# A minibinder for a thioesterase domain

A lone phenylalanine stands among the valines and serines on the strands of this site, flanked by charged side chains and proline-bearing loops. The target is a thioesterase domain-containing protein, and the binder has 63 residues. Every structure and outcome here is predicted by computation, not measured.

Target: MSQPEHLRSDYRHFQPITTRWHDNDIYGHVNNVVYYGYFDSAVNAYLIERGGLDIHEGGVVGFVVSSSCDYFASIAFPDRIEVGLRVGKLGNSSVQYELAIFKQGEDEACAAGRFVHVFVDRESNRPVPIPEALRAALAELVVAG

Starting binder: HHRHWRPAKVYVIRGDEVEVYDAEVDLDKVEVDDNGDYYFEEDGRYYVVIKDLDGDLMVIVFQ

Here is the predicted structure of the unmutated complex.
Amino acid sequence: MSQPEHLRSDYRHFQPITTRWHDNDIYGHVNNVVYYGYFDSAVNAYLIERGGLDIHEGGVVGFVVSSSCDYFASIAFPDRIEVGLRVGKLGNSSVQYELAIFKQGEDEACAAGRFVHVFVDRESNRPVPIPEALRAALAELVVAG
Amino acid sequence: HHRHWRPAKVYVIRGDEVEVYDAEVDLDKVEVDDNGDYYFEEDGRYYVVIKDLDGDLMVIVFQ
């Protein structure tokens, strides 16, 4: 018996995302390019709120090296959605996130994505170890297989 | 002299621009653990080597 690949119960943190009228393309569904914005917002909101990322004064930022998304079902304004977030691998300077979009009340994902962050010094753009507070917050999202 | 080389996707970071290409990397220069990445500096460039979630190598070069 096969199992769904991306269930709500598989994720550790959920970020509510407000869909907007402008998110829909001419065909009445959220355009695929907009999904990246949802994912990016969810990751950065977590880093700021839980991890203490200081976007104004901090010297460290997460640089997105690679991103991907698989689409299973369409979403559209005014759907109520959440981005589910978990960490597949937590490295010294890098994080591999796993993300999914869920409509409110649904357990199966509409889309699933992956982001690779490398943390860098904001001034030099050189990789640095993940700061302790950010690492602690990210460690809470690591999934045991 | 290439006995421990493996295919990798190389990401060259220049400011906010990324160039991506396929190459082979010398495993004797890097050690990739199962839980993370390997970091080193060579010739004034900074390298992060990641084993992605599919088991494929990513080499990120910061210039």

Each round mutates the baseline, the best design so far.

## The strand contacts and the Asn92 loop

What follows from changing binder tyrosine 39 to phenylalanine, isoleucine 50 to valine, aspartate 52 to glutamate and leucine 53 to phenylalanine? The modelled interface deteriorates sharply. In the baseline, binder Leu53 nestles against target Gly88, Lys89, Gln96, Glu98 and Arg114, while Asp52 makes a backbone hydrogen bond to target Lys89. A rigid ring may fit poorly there, but the variant has no reliable placement to inspect.

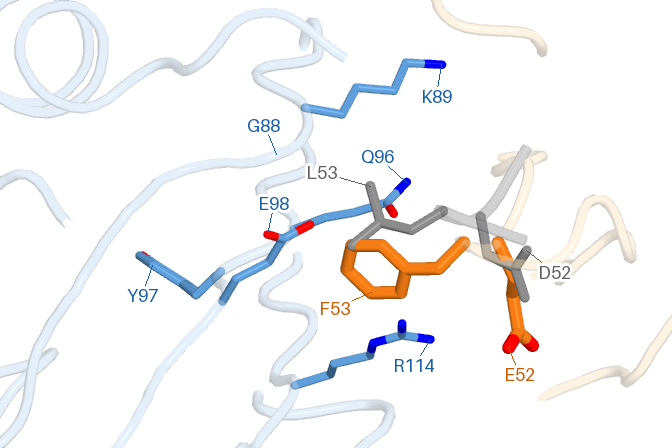
Leucine 53 to phenylalanine and aspartate 52 to glutamate near target Lys89, Gln96 and Arg114, with old side chains gray, new ones orange and target residues blue. Here and below, any dashes link polar atoms that lie close in one sampled model; the text follows the consensus of the predictions, so the two can differ.

How does the binder fare with asparagine 35 to tryptophan, glycine 36 to glutamate, aspartate 52 to tryptophan and phenylalanine 62 to leucine? These are expected to hurt badly. Binder Phe62 originally covers target Val118, Val120 and Pro127, and Asn35 and Gly36 graze target Gly91. The new docking is uncertain, so no single mutation can be blamed.

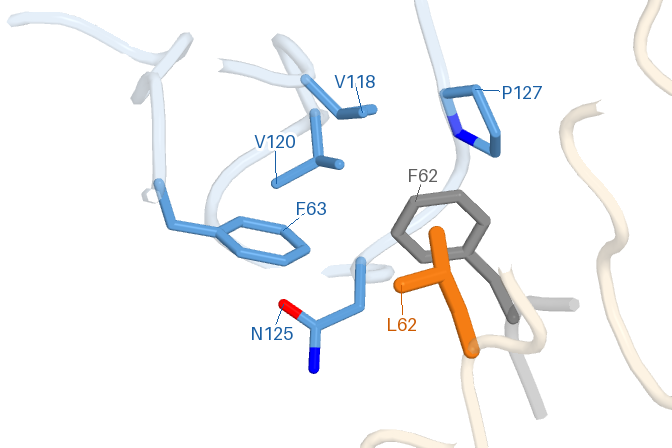
Phenylalanine 62 to leucine near target Val118, Val120 and Pro127.

What about binder isoleucine 13 to valine, glutamate 24 to valine, aspartate 37 to asparagine and leucine 53 to alanine? Again the modelled interface deteriorates greatly, leaving no dependable pose. Baseline Ile13 touches target Phe63, Asp37 hydrogen-bonds to target Asn92, Ser93 and Ser94, and Glu24 has no stable partner. Alanine probably cannot fill the space that Leu53 occupies.

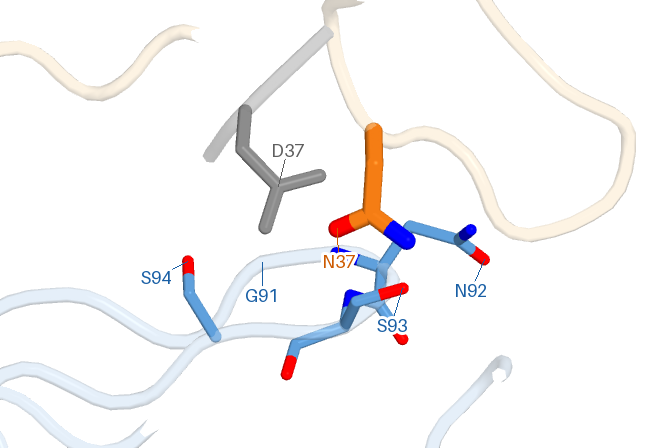
Aspartate 37 to asparagine, overlaid on the earlier pose beside target Asn92, Ser93 and Ser94.

What happens with binder asparagine 35 to phenylalanine, aspartate 37 to asparagine and valine 48 to leucine? The modelled interface improves, and all three enter the baseline. Phe35 rests on target Val128 and Pro129 and makes a backbone hydrogen bond to Asn92. Binder Leu48 adds target Val118 to its Pro127 contact, while Asn37 bonds only to target Ser93. Extra nonpolar packing plausibly outweighs the lost hydrogen bonds, which include binder Asp52's, though no mutation is tested alone.

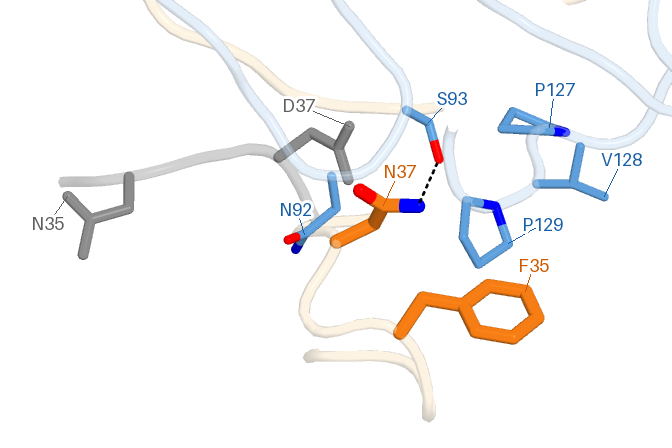
Aspartate 37 to asparagine and asparagine 35 to phenylalanine near target Ser93, Val128 and Pro129, with the old binder overlaid on the new pose.

## Around Val116 and Arg114

What is the effect of binder glycine 15 to leucine, glycine 36 to glutamine and methionine 58 to valine? They are expected to hurt severely, and the binder's position becomes unclear. Baseline Gly36 makes a backbone hydrogen bond to target Asn92, Met58 lies on target Val116, and Gly15 skims target Phe63. Replacing glycines may strain the backbone, and valine lacks methionine's reach.

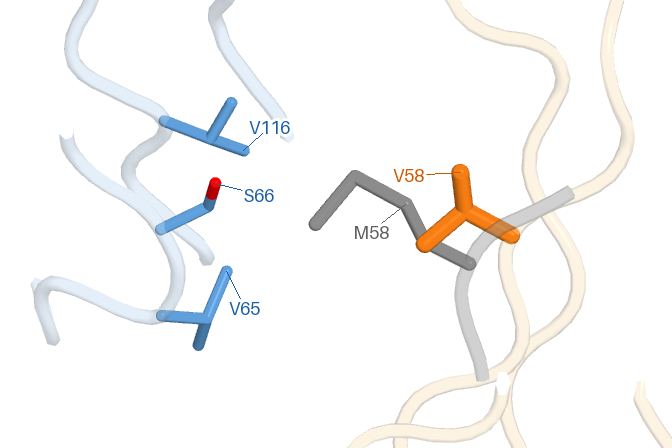
Methionine 58 to valine near target Val65, Ser66 and Val116.

And binder glycine 15 to proline, isoleucine 50 to leucine, leucine 53 to methionine and aspartate 54 to lysine? The modelled interface deteriorates markedly. Met53 keeps leucine's contacts and Leu50 meets target Ser94, but Pro15 has no steady partner and binder Ile13 leaves target Phe63. Lys54 gives up the salt bridge to target Arg114 and puts like charges near each other, a likely cost.

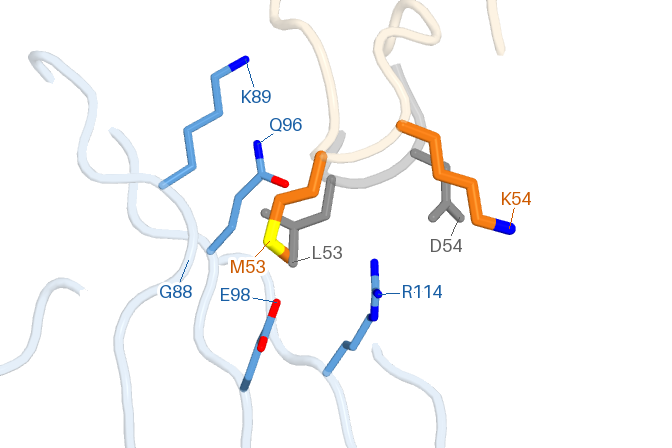
Leucine 53 to methionine and aspartate 54 to lysine near target Gln96, Glu98 and Arg114.

Where do binder glutamate 41 to glutamine, tyrosine 46 to proline, lysine 51 to aspartate and leucine 53 to asparagine lead? A large deterioration of the modelled interface follows, with no trustworthy pose. Neutral glutamine cannot keep Glu41's salt bridge to target Arg126. Proline removes the ring lying on target Arg126 and Pro127 and may disrupt the binder's strand, while Asn53 makes a packing residue polar.

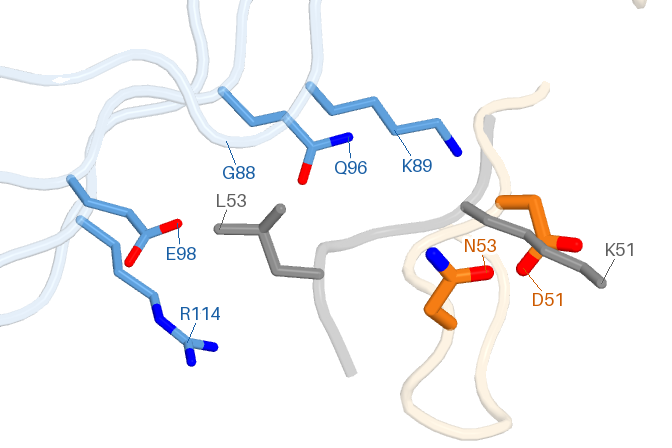
Leucine 53 to asparagine and lysine 51 to aspartate, overlaid on the earlier pose near target Lys89, Gln96 and Arg114.

What of binder asparagine 37 to alanine, tyrosine 46 to phenylalanine, lysine 51 to histidine and leucine 53 to phenylalanine? This set is expected to hurt greatly and yields no convincing complex. Alanine lacks a side-chain group for Asn37's hydrogen bond to target Ser93. Phe53 again accompanies a large loss, consistent with crowding near target Gln96, though other mutations cloud both cases.

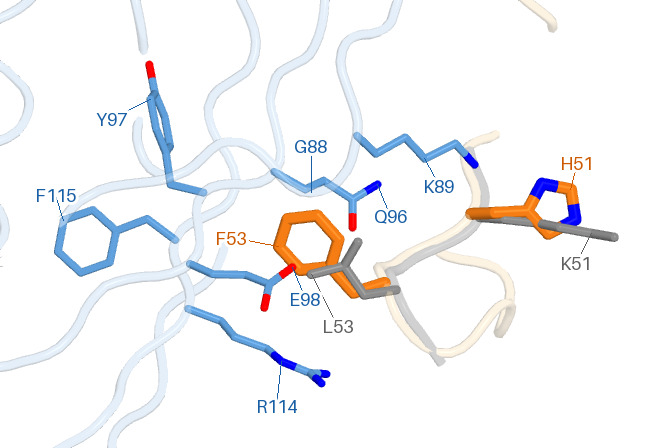
Leucine 53 to phenylalanine and lysine 51 to histidine, overlaid on the earlier pose near target Lys89, Gln96 and Arg114.

How do binder lysine 51 to glutamine, aspartate 54 to tyrosine and methionine 58 to valine compare? The modelled interface deteriorates substantially. Gln51 keeps its backbone hydrogen bond to target Gln96 but loses the one to Lys89. Tyr54 leans on and hydrogen-bonds to target Arg114, apparently a poor substitute for pairing charges. Binder Leu53 loses that arginine, and Val58 leaves target Val116, only brushing Ser66.

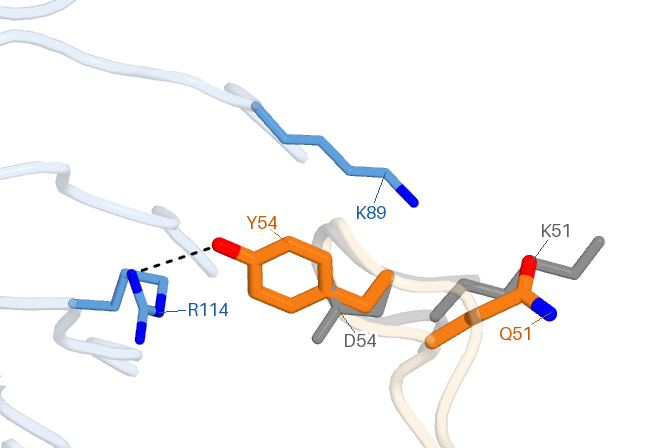
Lysine 51 to glutamine and aspartate 54 to tyrosine near target Lys89 and Arg114.

## The Phe63 patch and its surroundings

What comes of binder phenylalanine 35 to tyrosine, glutamate 41 to tyrosine, methionine 58 to phenylalanine and phenylalanine 62 to serine? Heavy damage to the modelled interface results, and docking is unresolved. Baseline Phe62 touches target Phe63, Val118, Val120 and Asn125, a span serine is unlikely to cover. Tyr41 also removes the charge that pairs with target Arg126.

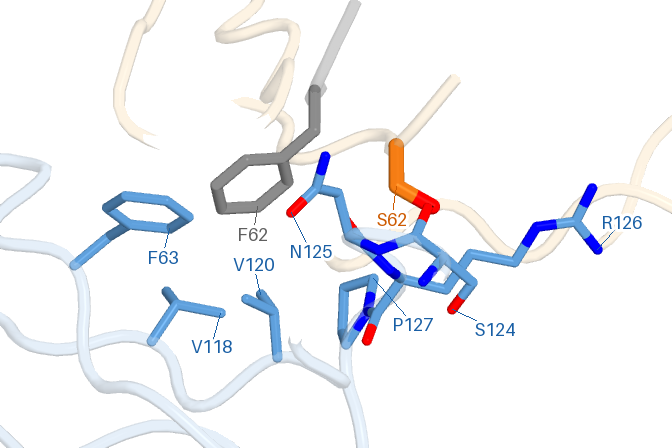
Phenylalanine 62 to serine near target Phe63, Val118, Val120 and Asn125.

How about binder tyrosine 11 to methionine, leucine 53 to methionine, aspartate 54 to serine and phenylalanine 62 to valine? They are expected to hurt considerably. Met53 again preserves its contacts, but Met11 keeps only target Val65, losing Ser66. Binder Val62 loses target Val118 and Val120 without adding hydrogen bonds, and Ser54 abandons target Arg114. That salt bridge is now absent from three much poorer designs, suggesting it matters.

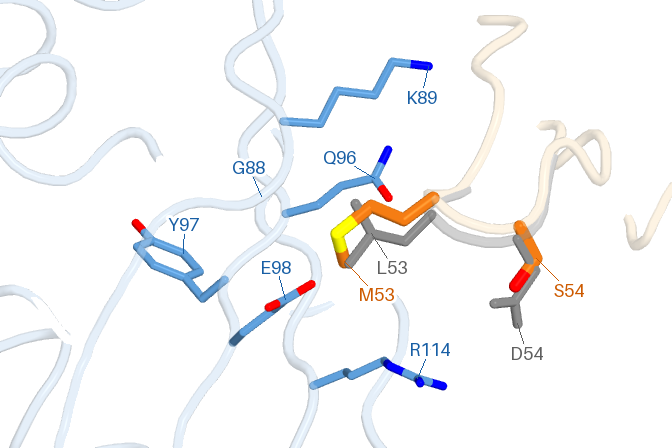
Leucine 53 to methionine and aspartate 54 to serine near target Gln96, Glu98 and Arg114.

What results from binder tyrosine 46 to glutamate, isoleucine 50 to glutamine and phenylalanine 62 to alanine? The modelled interface deteriorates steeply, with no settled arrangement. Two rings disappear, one from target Arg126 and Pro127 and one from the Phe63 patch. Glutamate could in principle pair with the arginine, but would probably cover the proline poorly.

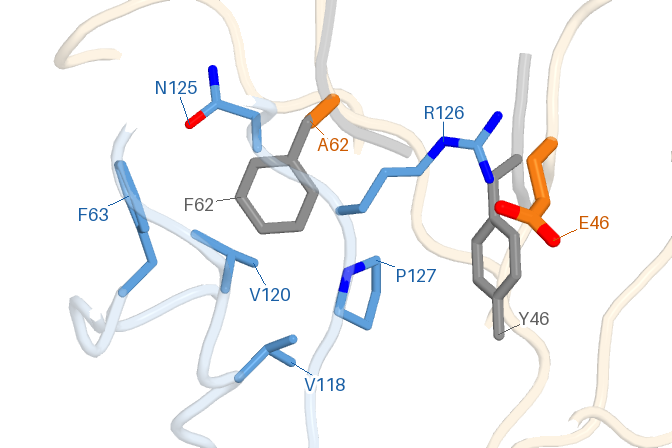
Phenylalanine 62 to alanine and tyrosine 46 to glutamate, overlaid on the earlier pose near target Phe63, Arg126 and Pro127.

What if binder valine 18 goes to phenylalanine, glycine 36 to leucine, tyrosine 46 to valine and leucine 48 to tyrosine? The combination is expected to hurt a great deal, and no pose is credible. Baseline Leu48 fits against target Val118 and Pro127, where tyrosine may be too bulky. Val46 offers target Arg126 less surface, and Leu36 replaces the glycine bonded to target Asn92.

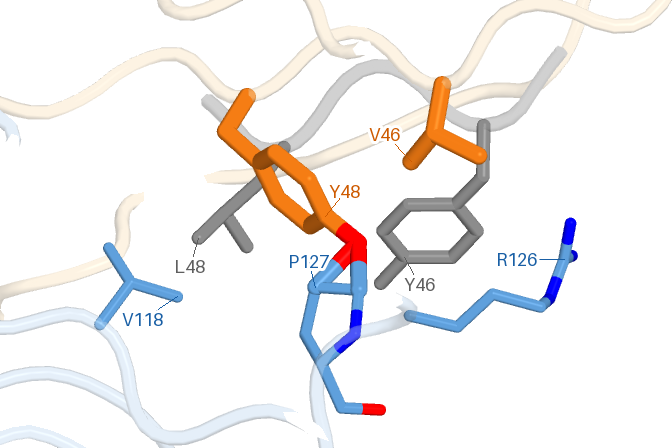
Leucine 48 to tyrosine and tyrosine 46 to valine near target Val118, Arg126 and Pro127.

What happens with binder histidine 4 to arginine, isoleucine 13 to valine, lysine 51 to glutamate and phenylalanine 62 to asparagine? These are expected to help, and all four join the baseline. Asn62 gives up target Val118 and Val120 but stays on Phe63 and gains backbone and side-chain hydrogen bonds to Asn125, which may compensate. Binder Glu51 keeps both backbone bonds, and its charge may suit target Lys89, although no salt bridge appears. Binder Val13 retains target Phe63 but loses Val65, and Arg4 makes no lasting contact. Individual credit cannot be assigned.

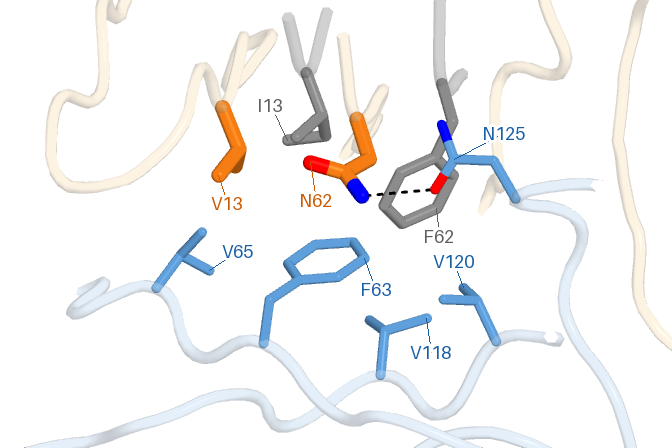
Phenylalanine 62 to asparagine and isoleucine 13 to valine near target Phe63, Val65 and Asn125.

How does the design respond to binder valine 13 to isoleucine, aspartate 52 to glutamate and isoleucine 60 to glutamate? Its modelled interface deteriorates drastically, leaving the pose in doubt. Baseline Ile60 sits on target Phe63, Val116 and Val118, where burying a charge should be costly. Ile13 is a weaker suspect, since earlier baselines carry it.

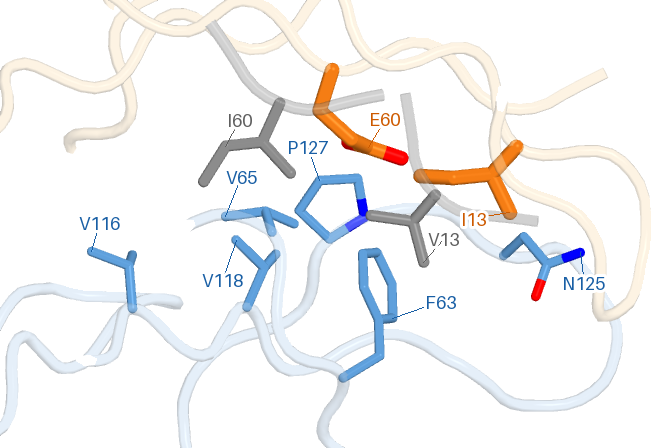
Isoleucine 60 to glutamate and valine 13 to isoleucine near target Phe63, Val116 and Val118.

What follows from binder glycine 36 to tyrosine, asparagine 37 to threonine, glutamate 51 to aspartate and aspartate 52 to glycine? They are expected to hurt badly, and the binder finds no clear placement. In the baseline, all four hydrogen-bond to the target: Gly36 to Asn92, Asn37 to Ser93, Glu51 to Lys89 and Gln96, and Asp52 to Lys89. Most of these bonds use the backbone, so altered local shape may be responsible.

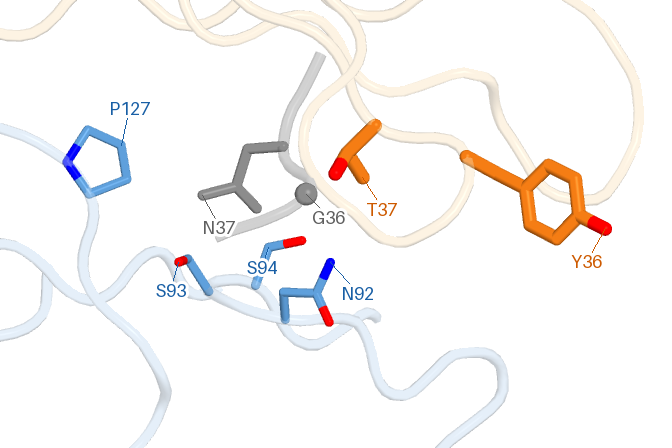
Glycine 36 to tyrosine and asparagine 37 to threonine, overlaid on the earlier pose near target Asn92, Ser93 and Ser94.

## The whole interface

The best design carries Arg4, Val13, Phe35, Asn37, Leu48, Glu51 and Asn62. Its modelled interface is confidently predicted and greatly improved over the start.

Final binder: HHRRWRPAKVYVVRGDEVEVYDAEVDLDKVEVDDFGNYYFEEDGRYYLVIEDLDGDLMVIVNQ

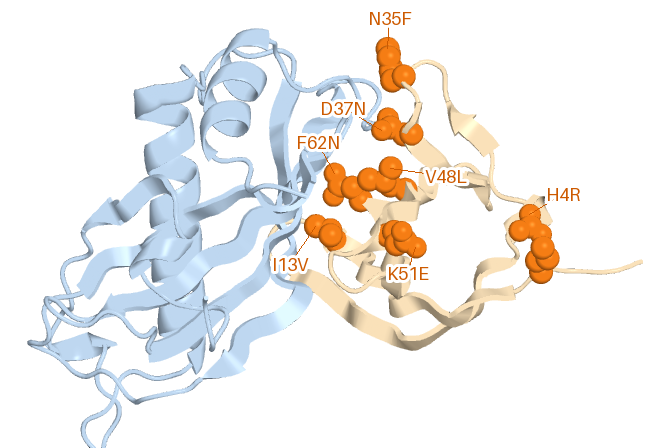
The final complex, with the target pale blue, the binder pale orange and side chains that differ from the start as orange spheres.

Because mutations always come in groups, preferences at single positions remain inferences. The predictions favor a nonpolar center, with binder Val13, Leu48, Ile50, Met58 and Ile60 covering target Phe63, Val116 and Val118. They favor Leu53 against target Gln96 and its neighbors, and rings at binder positions 11, 35 and 46, on target Val65, Pro129 and Pro127 respectively.

Around that center, they favor acidic residues at binder positions 41 and 54, facing target Arg126 and Arg114. Binder Asn37 and Asn62 supply hydrogen bonds to target Ser93 and Asn125, while Gly36, Glu51 and Asp52 supply backbone bonds.

The predictions argue against a charge at binder position 60, a side chain at 36, a ring or a small or polar residue at 53, and the loss of either salt bridge. Shrinking position 62 appears acceptable only when new hydrogen bonds replace the lost packing.